# Nanobody variants against a nuclear transport factor 2 family protein from Macrococcus

The target is a nuclear transport factor 2 family protein from Macrococcus. Both chains are numbered sequentially from the first residue shown.

Target sequence: MAYINFIMGWKNQDLQVLKEICDPGLKVFFVDSDNQQIEYDYHQFINLLDIRFQNVQDWQFDIINRYNRYDEELILSNVTRENSQQELIEPLAFCIFTFKKSKEPKLIRMYMETKLNQQKY

Starting nanobody, the first reference: QVQLVETGGGLVQAGGSLRLSCVASGGDISKFEFGWFRQAPGKERDFVAGITAYRRITYYQDSVKGRFTISRDNAKNTVYLQMNSLKPEDTAVYYCKAELFDPDSFYPIYEVWGRGTLVTVSS

In silico complex, binder last:
Amino acid sequence: MAYINFIMGWKNQDLQVLKEICDPGLKVFFVDSDNQQIEYDYHQFINLLDIRFQNVQDWQFDIINRYNRYDEELILSNVTRENSQQELIEPLAFCIFTFKKSKEPKLIRMYMETKLNQQKY
Amino acid sequence: QVQLVETGGGLVQAGGSLRLSCVASGGDISKFEFGWFRQAPGKERDFVAGITAYRRITYYQDSVKGRFTISRDNAKNTVYLQMNSLKPEDTAVYYCKAELFDPDSFYPIYEVWGRGTLVTVSS
Repeated sequence: MAYINFIMGWKNQDLQVLKEICDPGLKVFFVDSDNQQIEYDYHQFINLLDIRFQNVQDWQFDIINRYNRYDEELILSNVTRENSQQELIEPLAFCIFTFKKSKEPKLIRMYMETKLNQQKY
Repeated sequence: QVQLVETGGGLVQAGGSLRLSCVASGGDISKFEFGWFRQAPGKERDFVAGITAYRRITYYQDSVKGRFTISRDNAKNTVYLQMNSLKPEDTAVYYCKAELFDPDSFYPIYEVWGRGTLVTVSS
């Protein structure tokens, strides 16, 4: 399954593997609590991951569901990360990873809703 | 403020080679993420190649993979694009881009483009 290799690459913080799984036409969409949306392309996403992977972090992916649409597979996942002190750096995020079905499946789209269910308790 | 100036463009025959340079001034480039982009007449600006600041990983658009090589020399504040086996479809204005990201946000702190250098590949 294409998404397993992607998740393992991410959990291992292996940017070399991830840059090969990401399609050069990749679009990444982030939405935050201020109803602001930002769109990144392939090079911006790789650059963002380079920054994020400077320190070893514990990434958790909780797969909610999987859908198919023509030649695409959509993976719905909750995502969190903790630093080496087990402090939550990324509050709950919801992600949709879209893979192109082919001989060499590639990530073609990523959508992320961030800071979900955040409370001060 | 970092400023970027591209040099090394020109006219070259198909199958030839060129080396582009992106010289930065006004700051240290060691923390910056770099990319080369190109814009052919009547087209959108397209990604060509990138090089990361920390892991020094290079990555390429499929159409140039194996022909182009990006590299960086932080001591000289310079990023290079070696272009080999050039084709007429590589004709474009080539732009250098620098980005600095906040490790804790999704927004870039700083983004700057060079002014571009023209590459013309004749058949």

Nothing below has been tested at the bench: the structures and the effects of every swap are model-based predictions.

## p.Ile57Tyr

Ile57 sits in CDR2 of the binder, where it lies against Leu15, Gln16 and Lys19 on a target helix. This variant replaces its compact aliphatic side chain with a larger aromatic one that carries a hydroxyl.

Predicted binding is reduced, so the reference keeps Ile57. The model does not settle on a reliable placement for Tyr57, which leaves no new contacts to interpret. The extra bulk may be hard to accommodate here, but that is only an inference from size.

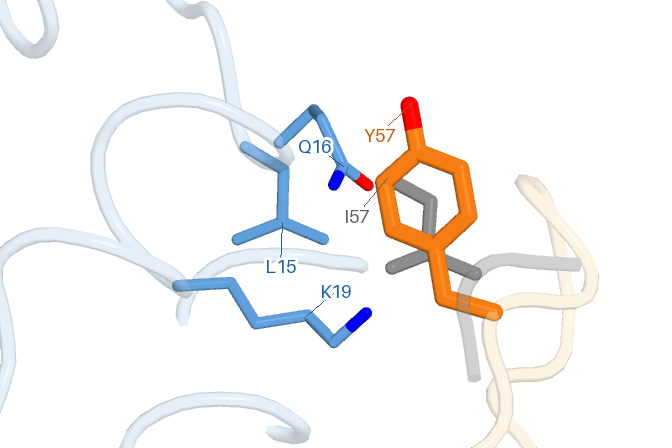
Close-up of p.Ile57Tyr, with the old side chain in gray, the new one in orange and target residues Leu15, Gln16 and Lys19 in blue. Throughout, dashed lines are the polar contacts of just the one model drawn; the text counts only contacts that most of the models share.

## p.Glu33Asp

Glu33, in CDR1, rests against the target's Asn47 and Asp50. Its negative charge lies close to that of Asp50, which is normally unfavorable. The swap to aspartate keeps the charge and shortens the side chain.

The predicted effect is strongly negative, and Glu33 stays. Asp33 has no dependable modelled position, so its contacts cannot be compared with the old ones. The swap leaves a negative charge facing Asp50's, so it offers no obvious relief, but that does not explain so large a drop.

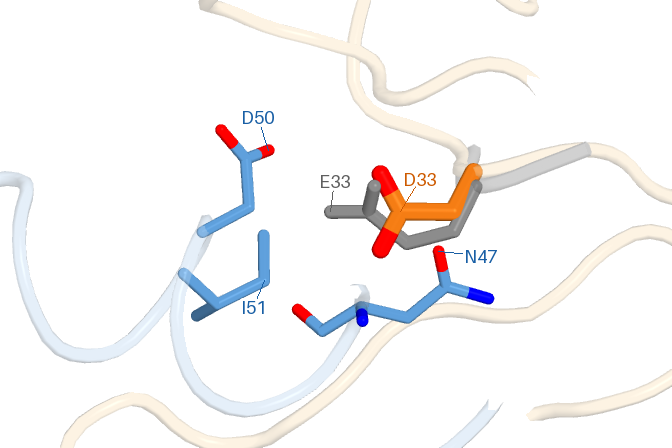
Close-up of p.Glu33Asp, with target residues Asn47, Asp50 and Ile51.

## p.Phe106Thr

Phe106 is a CDR3 residue whose ring reaches across the target's Phe30, Arg52, Met112 and Thr114. Its backbone also hydrogen bonds to Tyr40. Threonine is much smaller and slightly polar.

Predicted binding is essentially unchanged, and the reference is not updated. Thr106 still touches Phe30 and keeps the backbone hydrogen bond to Tyr40, but the contacts with Arg52, Met112 and Thr114 disappear. Elsewhere, the binder's Arg55 no longer packs against Leu15. The large ring's additional contacts seem to contribute little overall.

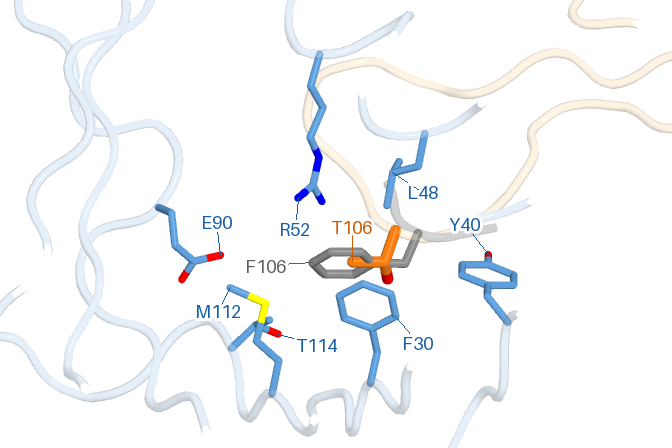
Close-up of p.Phe106Thr, with target residues Phe30, Tyr40, Leu48, Arg52, Glu90, Met112 and Thr114.

## p.Glu33Thr

This variant returns to Glu33, still placed against Asn47 and Asp50 with its charge near that of Asp50. Threonine removes the charge and leaves a small, branched, polar side chain.

Predicted affinity decreases sharply, so Glu33 remains. Again the new residue cannot be placed with confidence. Removing the like charge might have been expected to help, so charge alone does not account for this position, and the contacts offer no better explanation.

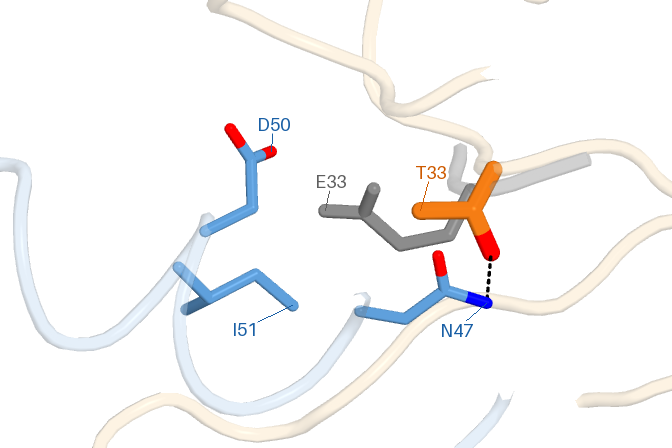
Close-up of p.Glu33Thr, with target residues Asn47, Asp50 and Ile51.

## p.Phe106Asn

Here Phe106, with its broad contact over Phe30, Arg52, Met112 and Thr114, gives way to asparagine, a small side chain with a polar amide.

The variant comes out ahead in the prediction, and Asn106 is carried forward in the new reference. Asn106 keeps contact with Phe30 and the backbone hydrogen bond to Tyr40, and its side chain now hydrogen bonds to Arg52. The backbone of Pro103 also gains a hydrogen bond to Arg81. A polar group near Arg52 is a plausible contributor to the gain, though the contacts do not prove it.

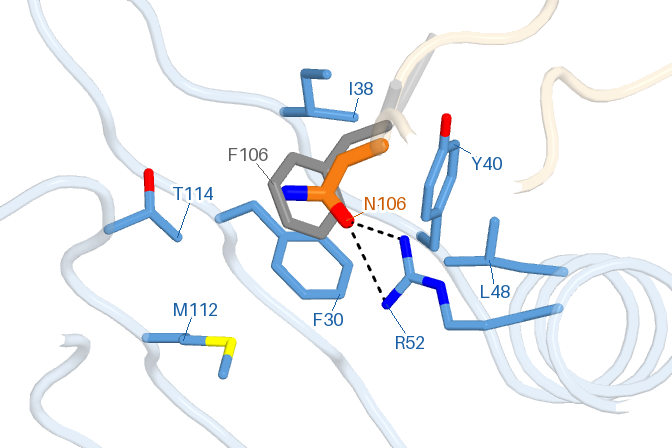
Close-up of p.Phe106Asn, with target residues Phe30, Ile38, Tyr40, Leu48, Arg52, Met112 and Thr114.

## p.Pro103Lys

Pro103, in CDR3, packs against the target's Ile51, and its backbone hydrogen bonds to Arg81. The swap introduces a long, flexible, positively charged side chain in place of a compact, rigid one.

Predicted binding is reduced, and Pro103 is retained. Lys103 still packs against Ile51 but loses the backbone hydrogen bond to Arg81. Nearby, Asp104 trades its salt bridge with Arg81 for a backbone hydrogen bond to the same residue, and Thr52 loses its hydrogen bond to Asp50. Tyr107 gains contacts with Asp32 and Gln36, which evidently do not compensate. Adding positive charge to a region that already contains Arg52 and Arg81 is a likely part of the problem.

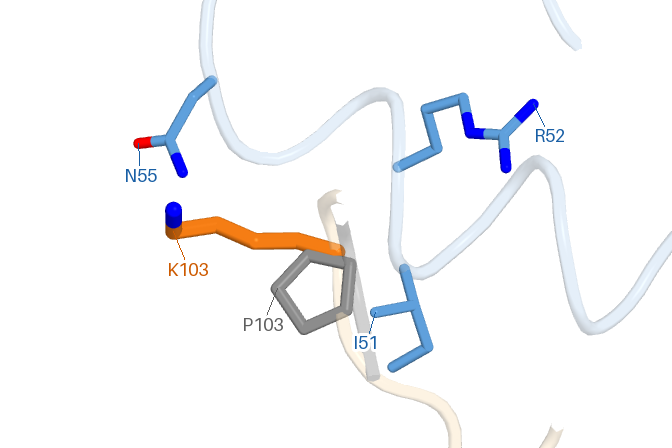
Close-up of p.Pro103Lys, with target residues Ile51, Arg52 and Asn55.

## p.Tyr59Ile

Tyr59, in CDR2, packs on the target's Lys19, Tyr42, His43 and Ile46. Its side chain also hydrogen bonds to the backbone of His43 and to Asn47. Isoleucine is smaller and cannot form either hydrogen bond through its side chain.

The predicted effect is positive, and Ile59 enters the reference. It still packs on Tyr42, His43 and Ile46, while the contact with Lys19 and both hydrogen bonds are gone. Arg55 gains a side-chain hydrogen bond to the backbone of Asp50, and Ile57 loses contact with Gln16. A compact aliphatic group appears to suit this surface better than a larger side chain with more listed contacts.

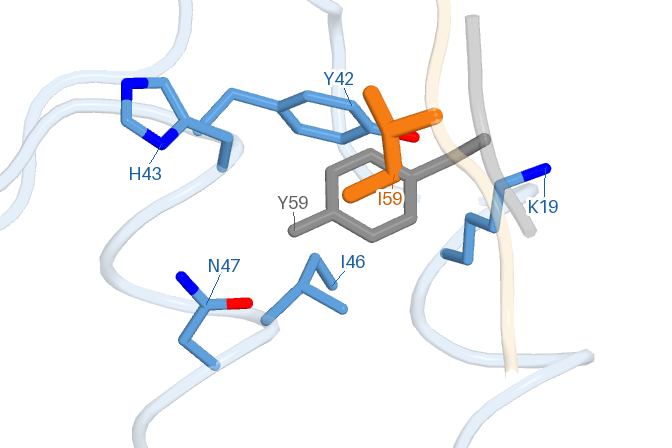
Close-up of p.Tyr59Ile, with target residues Lys19, Tyr42, His43, Ile46 and Asn47.

## p.Tyr54Trp

Tyr54, also in CDR2, packs on the target's Asp50, Ile51 and Gln54, and its backbone hydrogen bonds to Asp50. Tryptophan preserves the aromatic character in a larger ring system.

Predicted affinity is about the same, so the reference keeps Tyr54. Trp54 makes the same set of contacts, including the backbone hydrogen bond. The one recorded loss is at Arg55, whose side chain no longer hydrogen bonds to the backbone of Asp50. Either aromatic residue seems able to cover this patch, and the larger one brings no clear benefit.

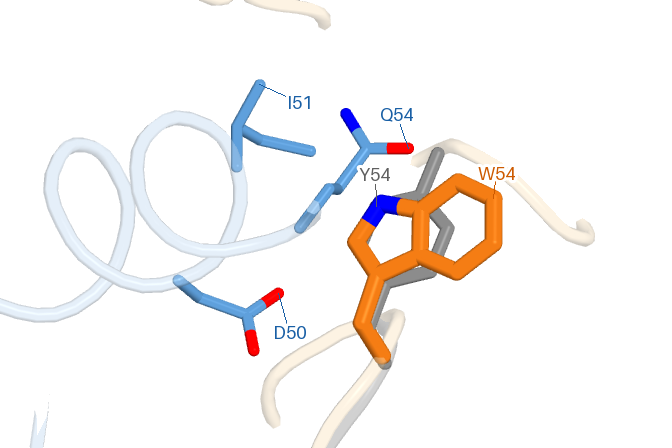
Close-up of p.Tyr54Trp, with target residues Asp50, Ile51 and Gln54.

## p.Asn106Gln

Asn106 now packs on the target's Phe30, hydrogen bonds to Tyr40 through its backbone and hydrogen bonds to Arg52 through its side chain. Glutamine carries the same amide on a longer, more flexible chain.

There is no meaningful change in predicted binding, and Asn106 stays. Gln106 keeps the contacts with Phe30 and Tyr40 but not the hydrogen bond to Arg52. Ser105 also loses its backbone hydrogen bond to Arg52. Meanwhile, Arg55's side chain exchanges the backbone of Asp50 for that of Gln13, and Ile57 regains contact with Gln16. The hydrogen bond from residue 106 to Arg52 therefore does not look decisive by itself.

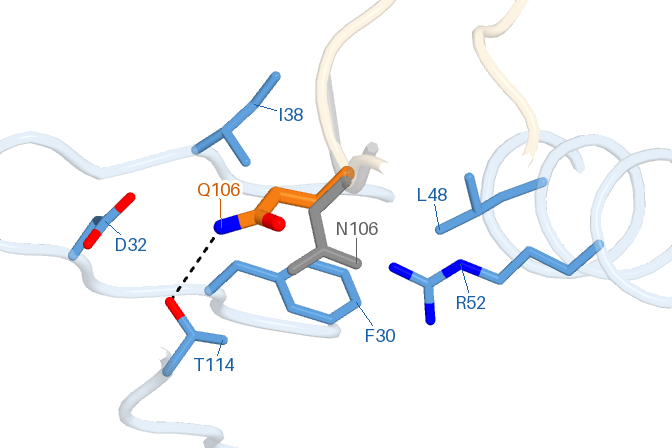
Close-up of p.Asn106Gln, with target residues Phe30, Asp32, Ile38, Leu48, Arg52 and Thr114.

## p.Lys31Tyr

Lys31, in CDR1, lies at the margin of the interface and only grazes the target's Ile51. The swap replaces a flexible positive charge with an aromatic ring.

Predicted binding holds level, and Lys31 remains. Tyr31 makes no more of Ile51 than lysine did. Tyr107 gains a hydrogen bond to Asp32 while Thr52 loses one to Asp50. With so little direct contact, this position probably has limited influence.

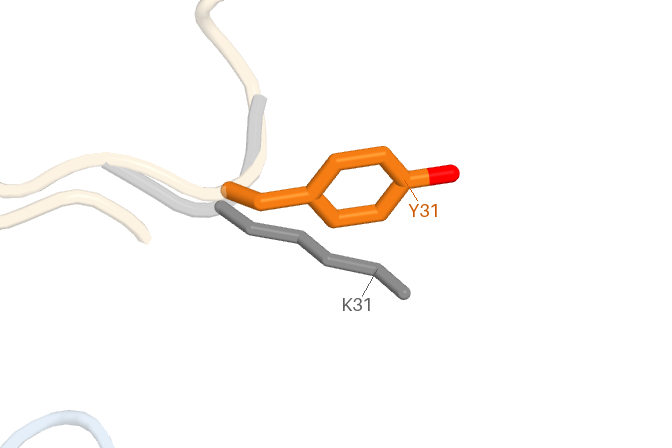
Close-up of p.Lys31Tyr, with no target residue close enough to be drawn.

## p.Thr52Lys

Thr52, in CDR2, packs on the target's Asp50, and its side chain hydrogen bonds to it. Lysine is much longer and brings a positive charge toward that acidic residue.

The variant falls far behind in the prediction, so Thr52 is kept. No trustworthy pose emerges for Lys52. Opposite charges should attract, so simple electrostatics does not explain the loss; the greater length of lysine may be what this position cannot absorb.

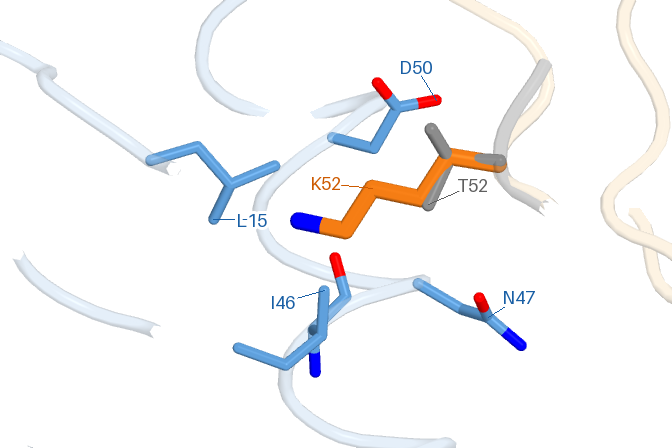
Close-up of p.Thr52Lys, with the variant laid onto the earlier design's pose and target residues Leu15, Ile46, Asn47 and Asp50.

## p.Ile59Phe

Ile59 packs on the target's Tyr42, His43 and Ile46. Phenylalanine restores an aromatic ring at this position, without the hydroxyl of the original tyrosine.

Predicted affinity decreases, and Ile59 stays in the reference. Phe59 touches Tyr42, His43 and Ile46 and adds Lys19. Pro103 gains a backbone hydrogen bond to Arg52, while Thr52 loses its hydrogen bond to Asp50. More contact does not mean a better prediction here; as with the earlier tyrosine, the aromatic side chain may simply be larger than this site favors.

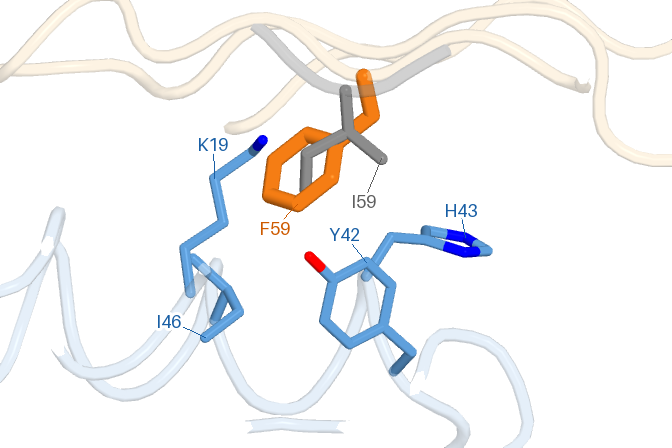
Close-up of p.Ile59Phe, with target residues Lys19, Tyr42, His43 and Ile46.

## p.Asp104Tyr with p.Tyr107Ala

Two CDR3 residues change together. Asp104 forms a salt bridge with the target's Arg81 and packs on Ile89, while Tyr107 packs on Ile38. The first swap replaces a negative charge with a neutral aromatic ring; the second cuts an aromatic side chain back to a methyl group.

Predicted binding is greatly reduced, and neither swap is adopted. The model gives no confident position for either new residue. Losing the charge opposite Arg81 and losing the ring against Ile38 could both be harmful, but the paired variant cannot divide the effect between them.

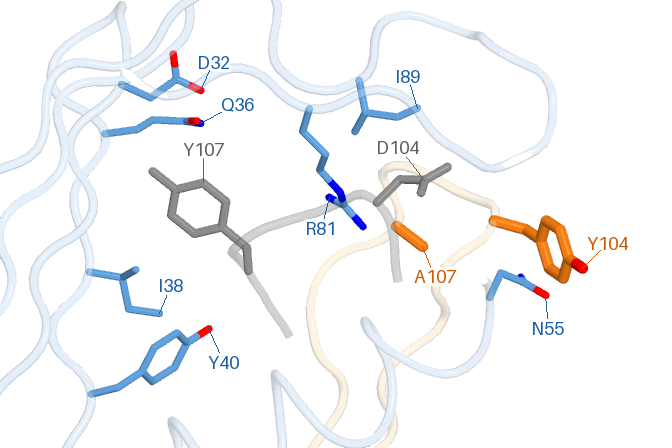
Close-up of p.Asp104Tyr with p.Tyr107Ala, with the variant laid onto the earlier design's pose and target residues Asp32, Gln36, Ile38, Tyr40, Asn55, Arg81 and Ile89.

## p.Glu33Ala

In the current reference, Glu33 packs on the target's Asn47, Asp50 and Ile51, with its charge still near Asp50. Alanine removes both the charge and most of the side chain.

This variant comes out ahead in the prediction, and Ala33 joins the reference. It retains only the contact with Asn47, and Thr52 loses its hydrogen bond to Asp50. Relief from the like charge may help, but threonine also removed that charge and fared much worse on an earlier reference. The contacts do not explain why alanine succeeds where threonine did not.

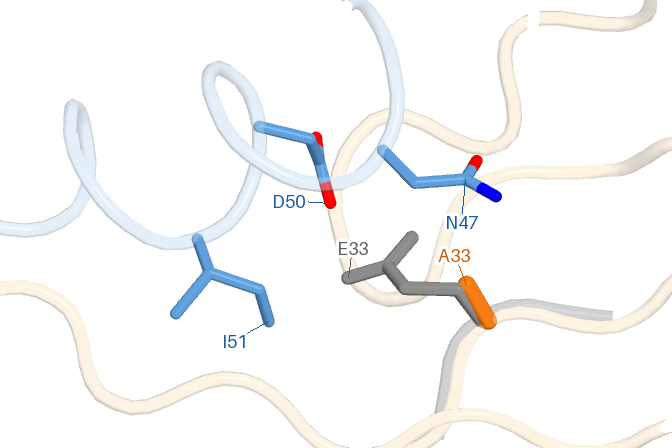
Close-up of p.Glu33Ala, with target residues Asn47, Asp50 and Ile51.

## p.Phe101Tyr with p.Pro108Leu

This variant alters both ends of a CDR3 stretch. Phe101 packs on the target's Tyr40, Asn47, Leu48 and Ile51, and Pro108 packs on Ile38 and Tyr40. Tyrosine adds a hydroxyl to the ring at 101; leucine puts a flexible aliphatic chain at 108.

Predicted binding is improved, and both swaps are carried forward. Tyr101 preserves the earlier contacts and adds Gln44. Leu108 keeps Tyr40, gains a backbone hydrogen bond to it and gives up Ile38. Around them, Glu99 hydrogen bonds to Asn47 instead of Gln44, Tyr107 gains a hydrogen bond to Asp32, and Asp104 exchanges its salt bridge with Arg81 for a backbone hydrogen bond. The added polar group and the new backbone bond are both reasonable contributors, but their shares cannot be separated.

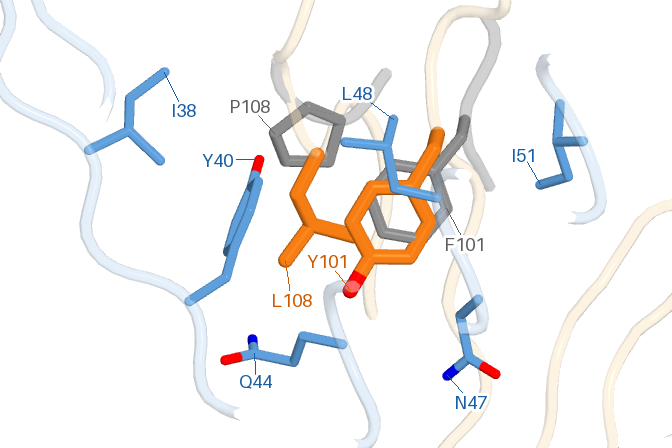
Close-up of p.Phe101Tyr with p.Pro108Leu, with target residues Ile38, Tyr40, Gln44, Asn47, Leu48 and Ile51.

## p.Asn106Gln on the updated reference

The longer amide is placed at 106 once more, now alongside Ala33, Tyr101 and Leu108. Asn106 still packs on the target's Phe30, hydrogen bonds to Tyr40 through its backbone and reaches Arg52 with its side chain.

The prediction is again roughly level, and Asn106 is retained. Gln106 keeps Phe30 and Tyr40 but loses the hydrogen bond to Arg52. Thr58 gains a backbone hydrogen bond to Lys19, while Arg55 loses one to Gln54. As before, the side-chain bond to Arg52 appears helpful at most, not essential.

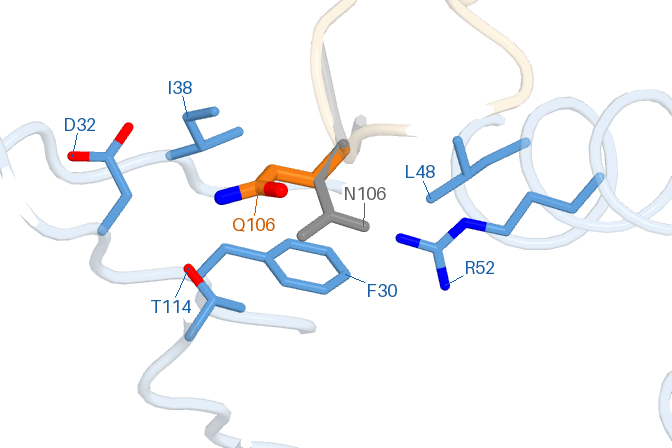
Close-up of p.Asn106Gln on the updated reference, with target residues Phe30, Asp32, Ile38, Leu48, Arg52 and Thr114.

## The final design

The best design overall is the reference carrying p.Phe106Asn, p.Tyr59Ile, p.Glu33Ala, p.Phe101Tyr and p.Pro108Leu. Its predicted binding is far better than that of the starting nanobody, and its modelled interface is confident.

Final nanobody: QVQLVETGGGLVQAGGSLRLSCVASGGDISKFAFGWFRQAPGKERDFVAGITAYRRITIYQDSVKGRFTISRDNAKNTVYLQMNSLKPEDTAVYYCKAELYDPDSNYLIYEVWGRGTLVTVSS

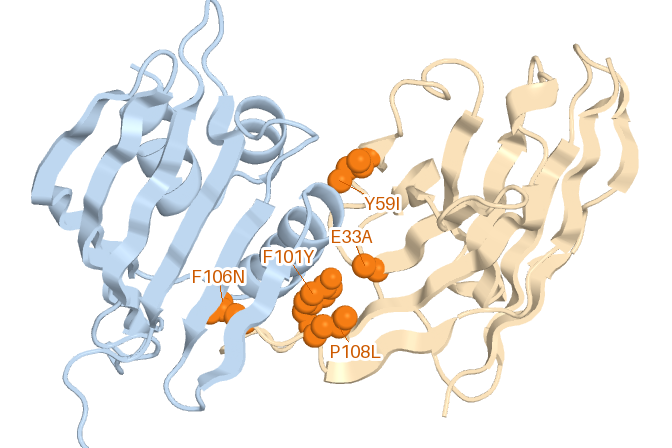
The whole final complex, with the target in pale blue, the binder in pale orange and the side chains that differ from the start shown as orange spheres.

## What this target wants from a binder

The predictions favor a CDR2 that fits closely along the target's helices. At 59, a compact aliphatic side chain against Tyr42, His43 and Ile46 is preferred to either aromatic tried. Isoleucine is also the better choice at 57, beside Leu15 and Lys19. Position 54 accepts tyrosine or tryptophan over Asp50, Ile51 and Gln54. Thr52 should stay small: lysine is strongly disfavored despite the nearby acid. Arg55 was never varied, but its modelled contacts with Asp50 and Phe53, including a salt bridge to Asp50, make it a sensible residue to preserve.

Position 33, near Asn47 and Asp50, favors alanine. Aspartate and threonine both do badly there, so neither "remove the charge" nor "make it smaller" is a sufficient rule.

In CDR3, 106 needs no large aromatic. Asparagine is predicted to improve on phenylalanine, and glutamine performs about as well as asparagine. Proline is preferred to lysine at 103, where extra positive charge near Arg52 and Arg81 is best avoided. Tyrosine at 101 and leucine at 108 are favored as a pair, with their separate merits unresolved. Asp104 and Tyr107 are worth keeping together, since replacing both is strongly unfavorable, though which matters more is unknown.

Across the interface, the predictions reward fit more than the number of contacts: Ile59 and Ala33 each touch less of the target than the residues they replace, yet both come out ahead.